# Substitutions in a helical minibinder against EutM

The site on ethanolamine utilization protein EutM poses a problem of mixed chemistry. Hydrophobic side chains from a helix and a neighbouring strand lie beside acidic and basic residues, so a binder must cover nonpolar surface without stranding charges away from water.

The target sequence is: MNQALGLIETRGLVAAIEAADAMVKAARVTFLGRQKVRGGLTAVMVSGDVGAVKAAVDAGSAACQRVGTLVSAHVIPRPADDIAAMMPALPDKKRSRTVTKKRPQRRTKRTGRKKK

The starting design, a 66-residue minibinder, is: SAREERIAYLKQMIPTLRTFIGWLEDFLADKEHPENNPKNRRLAKRMKAGHEKRLAAHEAELAALQ

Modelled complex:
């Protein structure tokens, strides 16, 4: 695969979604998913041609800074060679794709009757 | 072809927007989230509305191309 990987890490979900939206609007990239990272950080990832991924990451970084905190941004031009070395920061996306339609556990709604 | 590429793109974008909407709904419901304050709640609501609008537009475009 000659597709590059773009990753933006933000503090908080709202900034991450804004970054992901800007990335997919700004260039011809495919949104791969979101990974919750330790410390309340969220990473969002895209793939595509290296030029497109670089443009997307630039746009996403700028966009998320308007609404929150950018922690890091990376472009990995040949992830097939480097992805194993970066696996801890970028969990296997195959797992996250199998349940994306389902809400994560009903943490706040598990006992929804609690709200008076 | 360009039409087929556009269709494939829309087929990927539509579930992406639905995912964003779902995450924003979960955020708004999670009162214990450290960043669930009034400012971020207003922003999340605005973003959700924007994504819903774009989702509808993309669904209509995909239907027209198919």
């Amino acid at each position: 695969m000659n597709q590059a990987l773009g990753l933006i890490e933000t503090r908080g979900l709202v900034a991450a979604i804004e970054a992901a939206d800007a990335m997919v609007k700004a260039a011809r990239v495919t949104f791969l998913g979101r990974q919750k990272v330790r410390g309340g950080l969220t990473a969002v990832m895209v793939s595509g041609d290296v030029g497109a991924v670089k443009a997307a990451v630039d746009a996403g970084s700028a966009a998320c800074q308007r609404v929150g905190t950018l922690v890091s941004a990376h472009v990995i031009p040949r992830p097939a060679d480097d992805i194993a070395a970066m696996m801890p920061a970028l969990p296997d996306k195959k797992r996250s794709r199998t349940v994306t339609k389902k809400r994560p556990q009903r943490r706040t709604k598990r006992t929804g009757r609690k709200k008076k | 072809s360009a039409r087929e590429e556009r269709i494939a793109y829309l087929k990927q974008m539509i579930p992406t927007l639905r995912t964003f909407i779902g995450w924003l709904e979960d955020f708004l419901a999670d009162k214990e989230h450290p960043e669930n304050n009034p400012k971020n709640r207003r922003l999340a609501k605005r973003m959700k509305a924007g994504h819903e609008k774009r989702l509808a537009a993309h669904e209509a475009e995909l239907a027209a191309l198919q």

All structures and outcomes here are computational predictions, and none has been measured.

In the starting model, binder helix 1 lays F20, W23, L24 and F27 across a patch that includes target L13, V14, I17 and F31. Binder helix 2 brings M47, H51 and R54 alongside target E18, D21 and K25. Each mutant is compared with the parent, meaning the best design up to that point. Substitutions always refer to the binder.

## A29R

The A29R mutant ranks about level with the parent and is not retained. Neither alanine nor arginine makes a lasting target contact from this helix 1 position, which probably explains the tolerance.

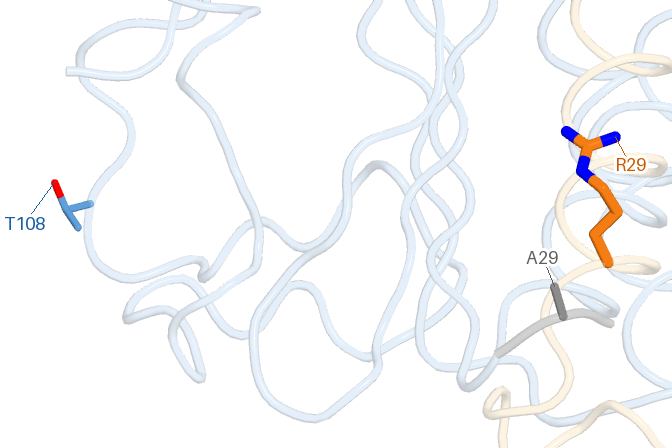
A29R is shown with target T108, with the old side chain in gray, the new one in orange and the target in blue. Each close-up shows one of several predicted models, with close polar atoms joined by dashes; a bond that most other predictions lack is treated as absent in the text.

## F20V and F27Y

Together, F20V and F27Y are predicted to be damaging. In the parent, binder F20 rests against target I17, A20, D21 and F31, while binder F27 covers target L13 and V14. The mutant cannot be placed reliably. Valine may be too short to fill the space, but its effect is not separated from that of the tyrosine.

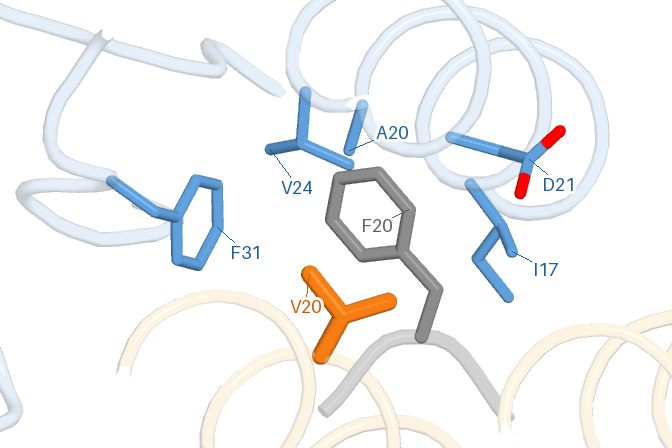
F20V is shown among target I17, A20, D21, V24 and F31.

## F20L, F27Y and M47F

The combination of F20L, F27Y and M47F is predicted to be tolerated, leaving the parent in place. In a shifted pose, binder L20 keeps target A20 and F31 and gains V24, but loses I17 and D21. Binder F47 touches both of those, possibly compensating. Binder Y27 retains target L13 but releases V14.

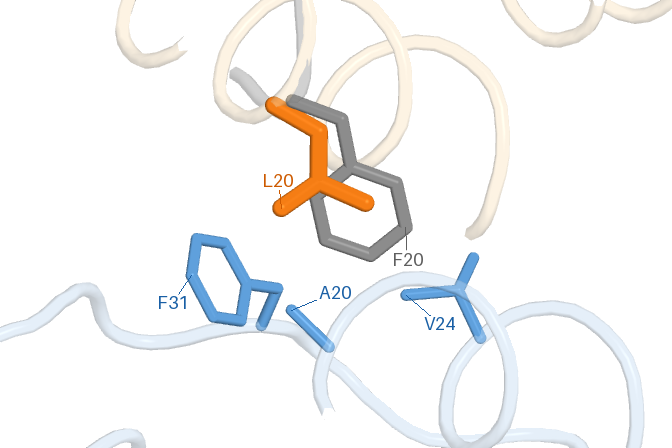
F20L is shown with target A20, V24 and F31, with the old binder overlaid on the new pose.

## E35W and R54D

With E35W and R54D, the design ranks worse. The parent's loop residue E35 lies against target G12, and its R54 sits close to the like-charged target K25. Reversing that charge might seem helpful, but the mutant has no dependable pose, and the contacts do not reveal which substitution is responsible.

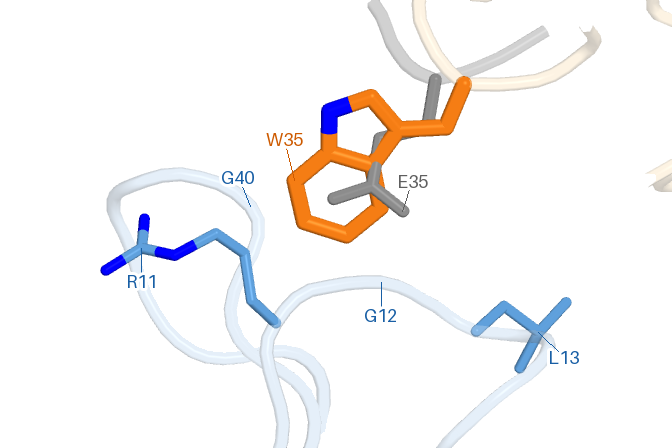
E35W is shown beside target R11, G12, L13 and G40.

## L24P

L24P leaves the ranking essentially unchanged and is not adopted. Binder L24 touches target I17 in the parent, whereas the mutant's placement is uncertain. Proline usually disrupts a helix, so this neutral result is unexplained and is weak evidence that it fits here.

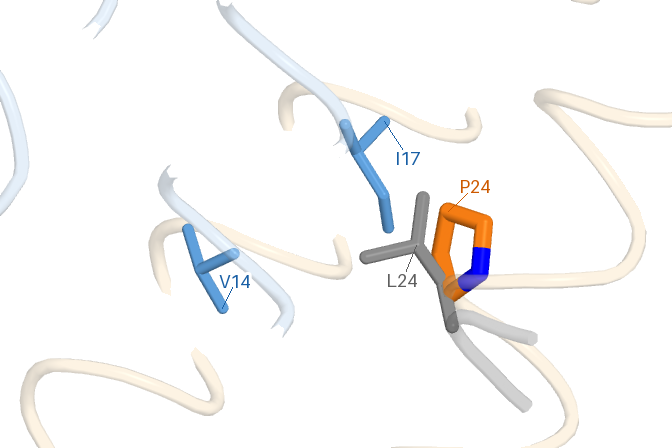
L24P is shown with target V14 and I17.

## E5D, Q12A and E35N

The mutant carrying E5D, Q12A and E35N ranks worse. In the parent, binder E5 forms a salt bridge with target R28, binder Q12 hydrogen-bonds to target T30, and binder E35 meets target G12. Shortening these side chains could put their partners out of reach, although no trustworthy pose confirms this.

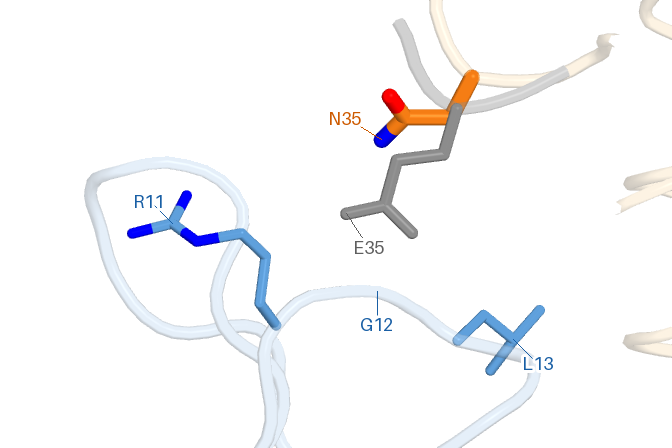
E35N is shown near target R11, G12 and L13, with the mutant overlaid on the parent's pose.

## M47I

M47I ranks far better, and this mutant becomes the parent. Methionine spans target V14, I17 and E18, whereas isoleucine sits against target D21 in a shifted pose. Binder Q12 gains a hydrogen bond to target R28 and contact with target V29, while some contacts disappear, including that of binder L43 with target V67. The gain belongs to this single substitution. Its compact, less flexible side chain may let the helices settle more favorably on the target.

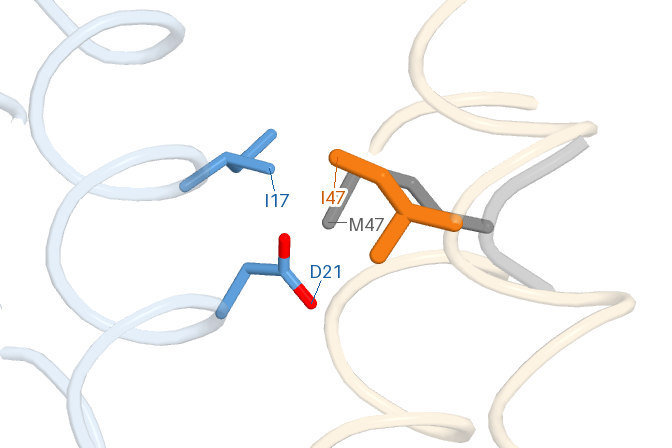
M47I is shown with target I17 and D21, with the old binder overlaid on the new pose.

## L43R, I47L and R54L

Combining L43R, I47L and R54L is predicted to be severely damaging. In the new parent, binder L43 and I47 lie against target E18 and D21, respectively, and binder R54 hydrogen-bonds to the backbone of target V24. Leucine's side chain cannot make that bond, but with helix 2 changed in three places and the pose unresolved, the cause stays open.

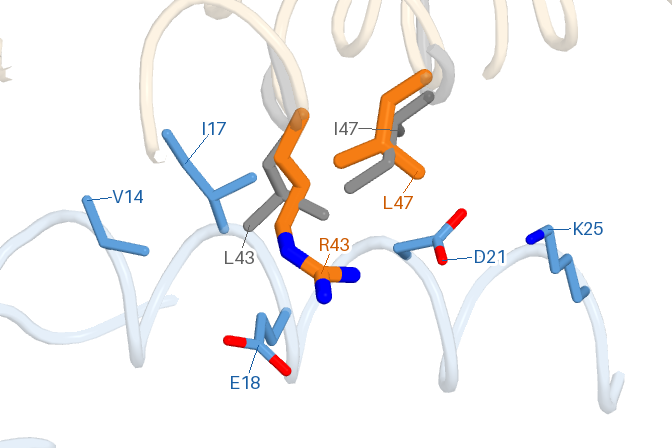
L43R and I47L are shown with target V14, I17, E18, D21 and K25, with the mutant overlaid on the parent's pose.

## D26E, D30E and R54F

The D26E, D30E and R54F mutant ranks far worse and has no well-defined placement. Binder D26 and D30 lack persistent target contacts, and both substitutions preserve charge. Suspicion therefore falls on R54F, which removes the group that bonds to the backbone of target V24, though it is not tested alone.

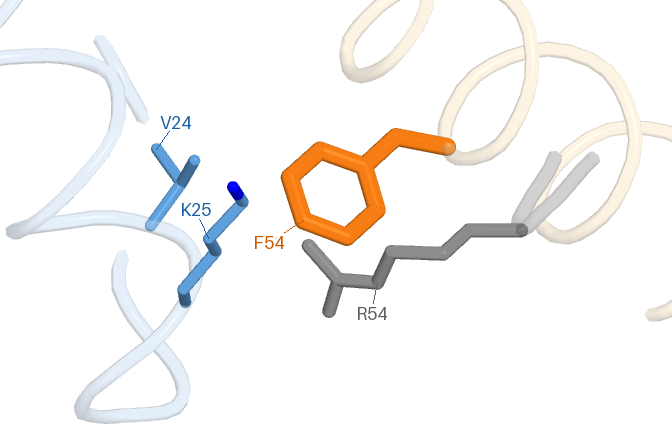
R54F is shown beside target V24 and K25.

## Q12Y, F20K and I47N

A large drop in rank follows Q12Y, F20K and I47N. The parent's Q12 hydrogen-bonds to target R28 and T30, while its F20 and I47 supply nonpolar bulk against the target helix. No reliable complex emerges for the mutant. Burying lysine beside target I17 and F31 would plausibly be costly, and the other substitutions may add to the loss.

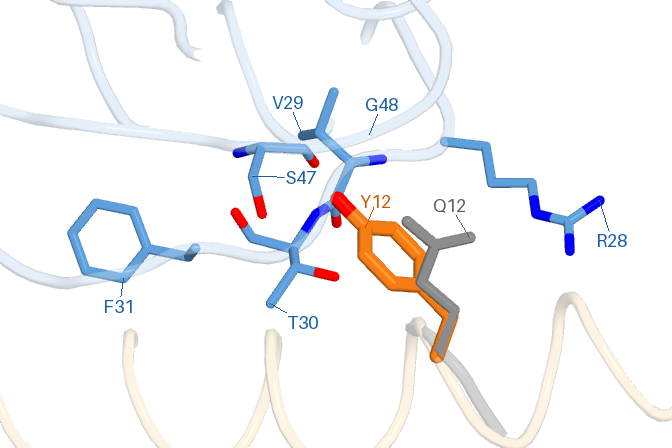
Q12Y is shown with target R28, V29, T30, F31, S47 and G48, with the mutant overlaid on the parent's pose.

## W23F

On its own, W23F ranks far worse. Phenylalanine still reaches target L13, I17, F31 and R34, but misses target A16 and V44, which tryptophan also covers. The pose shifts, and binder Q12 loses its hydrogen bond to target R28. Aromatic character alone seems insufficient here, and the larger indole probably helps to seat the whole helix.

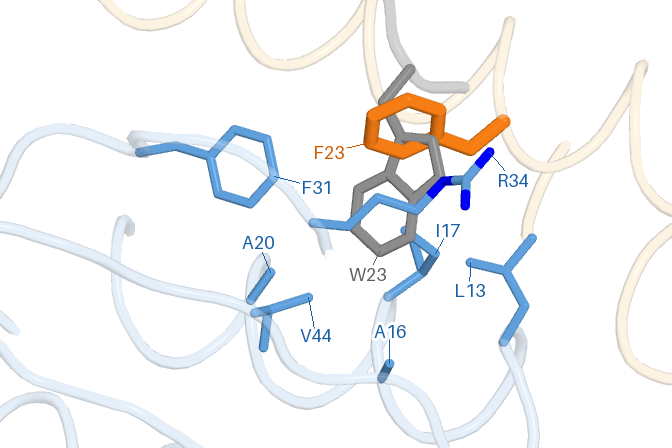
W23F is shown among target L13, A16, I17, A20, F31, R34 and V44.

## F20I, E32R and H51R

F20I, E32R and H51R are jointly predicted to be very damaging. They remove the binder F20 ring from target I17 and F31 and replace the histidine that hydrogen-bonds to target D21. Binder E32 has no regular partner on the target. The two interface substitutions are the likelier causes, but the mutant's pose is too uncertain to say.

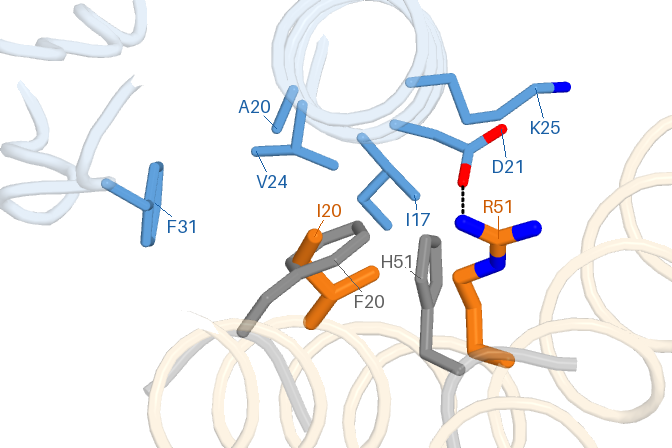
F20I and H51R are shown with target I17, A20, D21, V24, K25 and F31.

## F20M

The single substitution F20M ranks far worse. Methionine contacts target A20, V24 and F31 but gives up I17 and D21, suggesting that a broad, rigid ring fills this space better than a flexible chain. Leucine has the same contacts in the earlier tolerated mutant, but there binder F47 may cover what it leaves open.

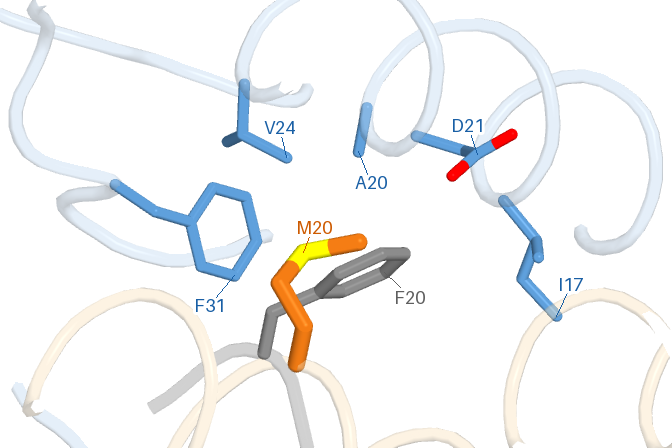
F20M is shown among target I17, A20, D21, V24 and F31.

## P15A and W23F

Pairing P15A with W23F gives a mutant that ranks far worse. Binder position 15 makes no lasting target contact with either residue. Binder F23 keeps target I17, F31 and R34 but loses L13, A16 and V44 as the pose moves. Any helix stabilization from removing proline evidently fails to offset the smaller ring.

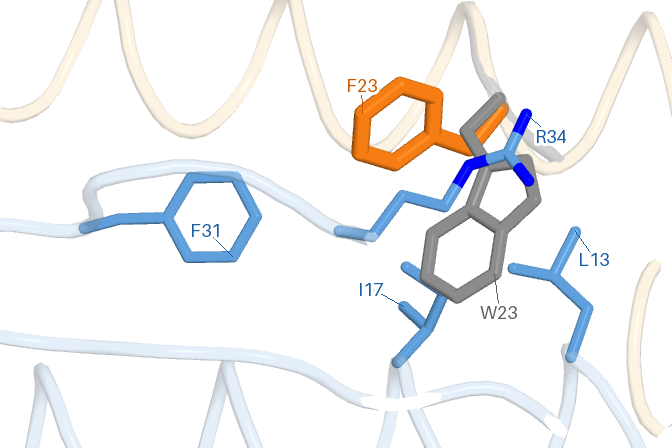
W23F is shown with target L13, I17, F31 and R34, with the old binder overlaid on the new pose.

## T16V, D30Q and H51Y

The prediction for T16V, D30Q and H51Y is that they are strongly damaging. Binder T16 hydrogen-bonds to the backbone of target V29 and F31, whereas valine, lacking a hydroxyl, only rests against F31. Binder Y51 exchanges histidine's hydrogen bond to target D21 for one to target E18, and binder position 30 stays uninvolved. The pose shifts and contacts with target R28 are lost. Either the missing hydroxyl or the bulkier tyrosine could be responsible.

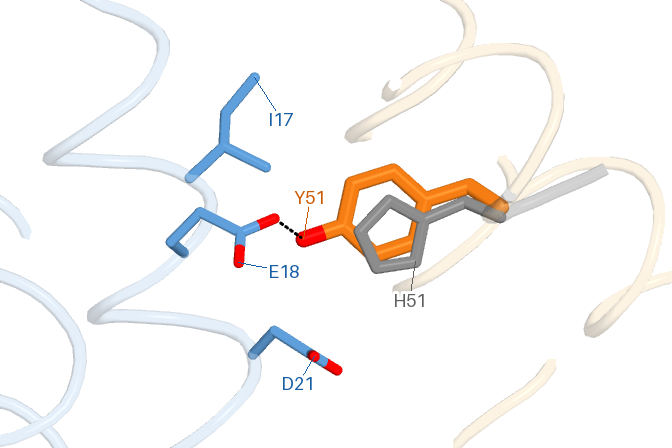
H51Y is shown with target I17, E18 and D21, with the old binder overlaid on the new pose.

## F27L, H33D and I47R

With F27L, H33D and I47R, the design ranks far worse. Binder L27 keeps target L13 but loses V14 and I17, and binder D33 drops histidine's contact with target L13. In the shifted pose, binder R47 and R54 form salt bridges with target E18 and D21, respectively. These apparently cannot repay the lost hydrophobic coverage and lost contacts with target R28.

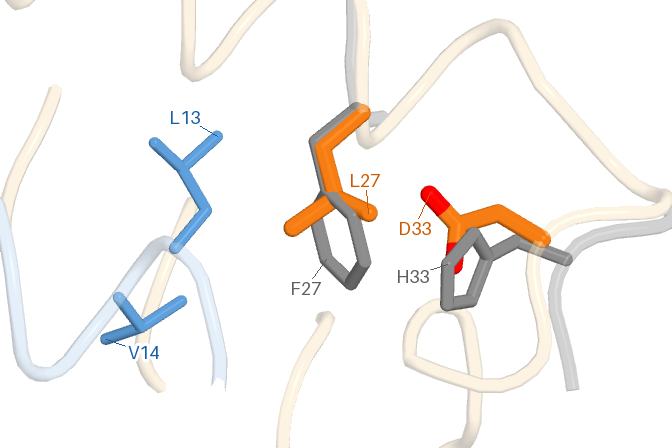
F27L and H33D are shown with target L13 and V14, with the old binder overlaid on the new pose.

## M13Q, D26E and H51V

M13Q, D26E and H51V are predicted to be advantageous together, and all three pass into the parent. Binder position 13 moves from target R28 to V24, binder E26 has no steady partner, and binder V51 only grazes target D21. Binder R54 now forms a salt bridge with that aspartate, perhaps because the smaller valine makes room. Binder L43 and I47 gain target V67 and E18, respectively, while binder Q12 loses its hold on target R28. No one substitution can be credited.

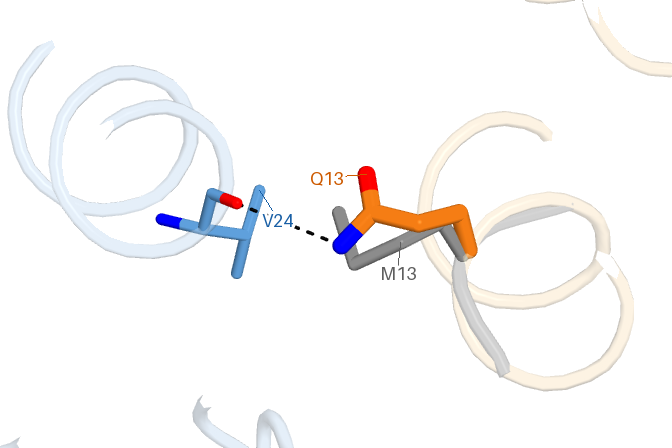
M13Q is shown beside target V24, with the old binder overlaid on the new pose.

## E35Y, K39M and R54Q

The mutant with E35Y, K39M and R54Q ranks far worse. In the parent, binder E35 and K39 hydrogen-bond to the backbone of target L13 and V67, respectively, and binder R54 pairs with target D21. Disturbing these polar links together may explain the decline, though the mutant's own contacts cannot be established.

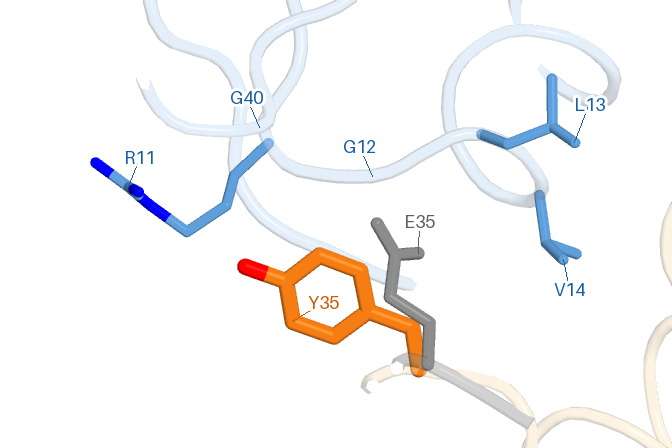
E35Y is shown with target R11, G12, L13, V14 and G40, with the mutant overlaid on the parent's pose.

## Q12D and G50R

Q12D with G50R ranks better, and both are kept. Binder position 12 only brushes target V29 and T30, before and after. Binder G50 has no stable target contact, but R50 forms salt bridges with target E18 and D21. This charge pairing is the likelier source of the gain, although the two substitutions are not tested separately.

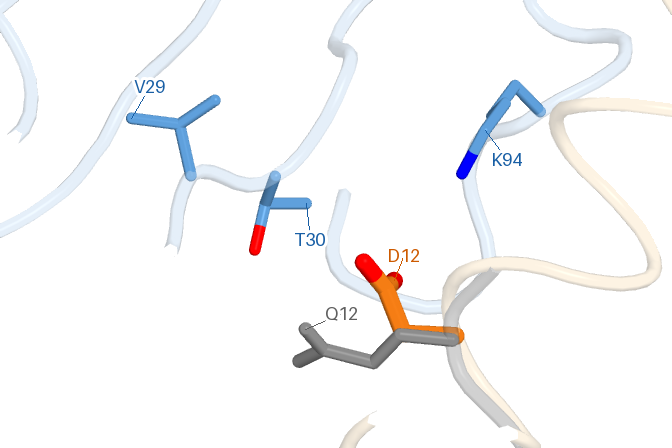
Q12D is shown with target V29, T30 and K94.

## Design with Q12D, M13Q, D26E, M47I, G50R and H51V

The best design overall carries these six substitutions. It ranks far better than the starting design, and its interface is predicted with confidence.

Its sequence is: SAREERIAYLKDQIPTLRTFIGWLEEFLADKEHPENNPKNRRLAKRIKARVEKRLAAHEAELAALQ

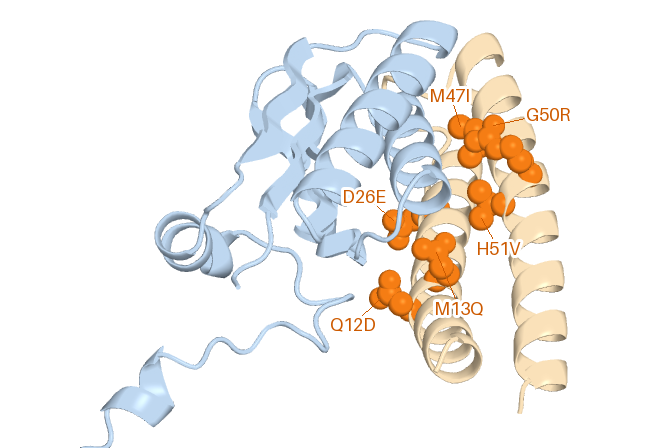
The whole complex is shown with the target in pale blue, the binder in pale orange and the side chains that differ from the start as orange spheres.

## What the predictions favor against EutM

The predictions favor a broad aromatic face on binder helix 1. F20 and W23 cover the region around target I17 and F31, and even the mild substitutions F20M and W23F are each predicted to be very damaging. Binder L24, F27 and L43 extend this hydrophobic surface toward target L13, V14 and V67, although the evidence for their exact identities is weaker.

On helix 2, isoleucine at binder position 47 is the only improvement traced to a single substitution. Nearby, the predictions favor arginines at binder positions 50 and 54, facing the acidic patch of target E18 and D21, with a small valine at position 51. Binder T16 and E35 also appear worth keeping. Every mutant that replaces either of them, or R54, ranks worse, though always alongside other substitutions.

The changes to avoid are those that shrink the central aromatic side chains or put charge in their place, and those that trade hydrophobic coverage for a salt bridge. Predicted binding is best when charge pairs are added around an intact nonpolar core.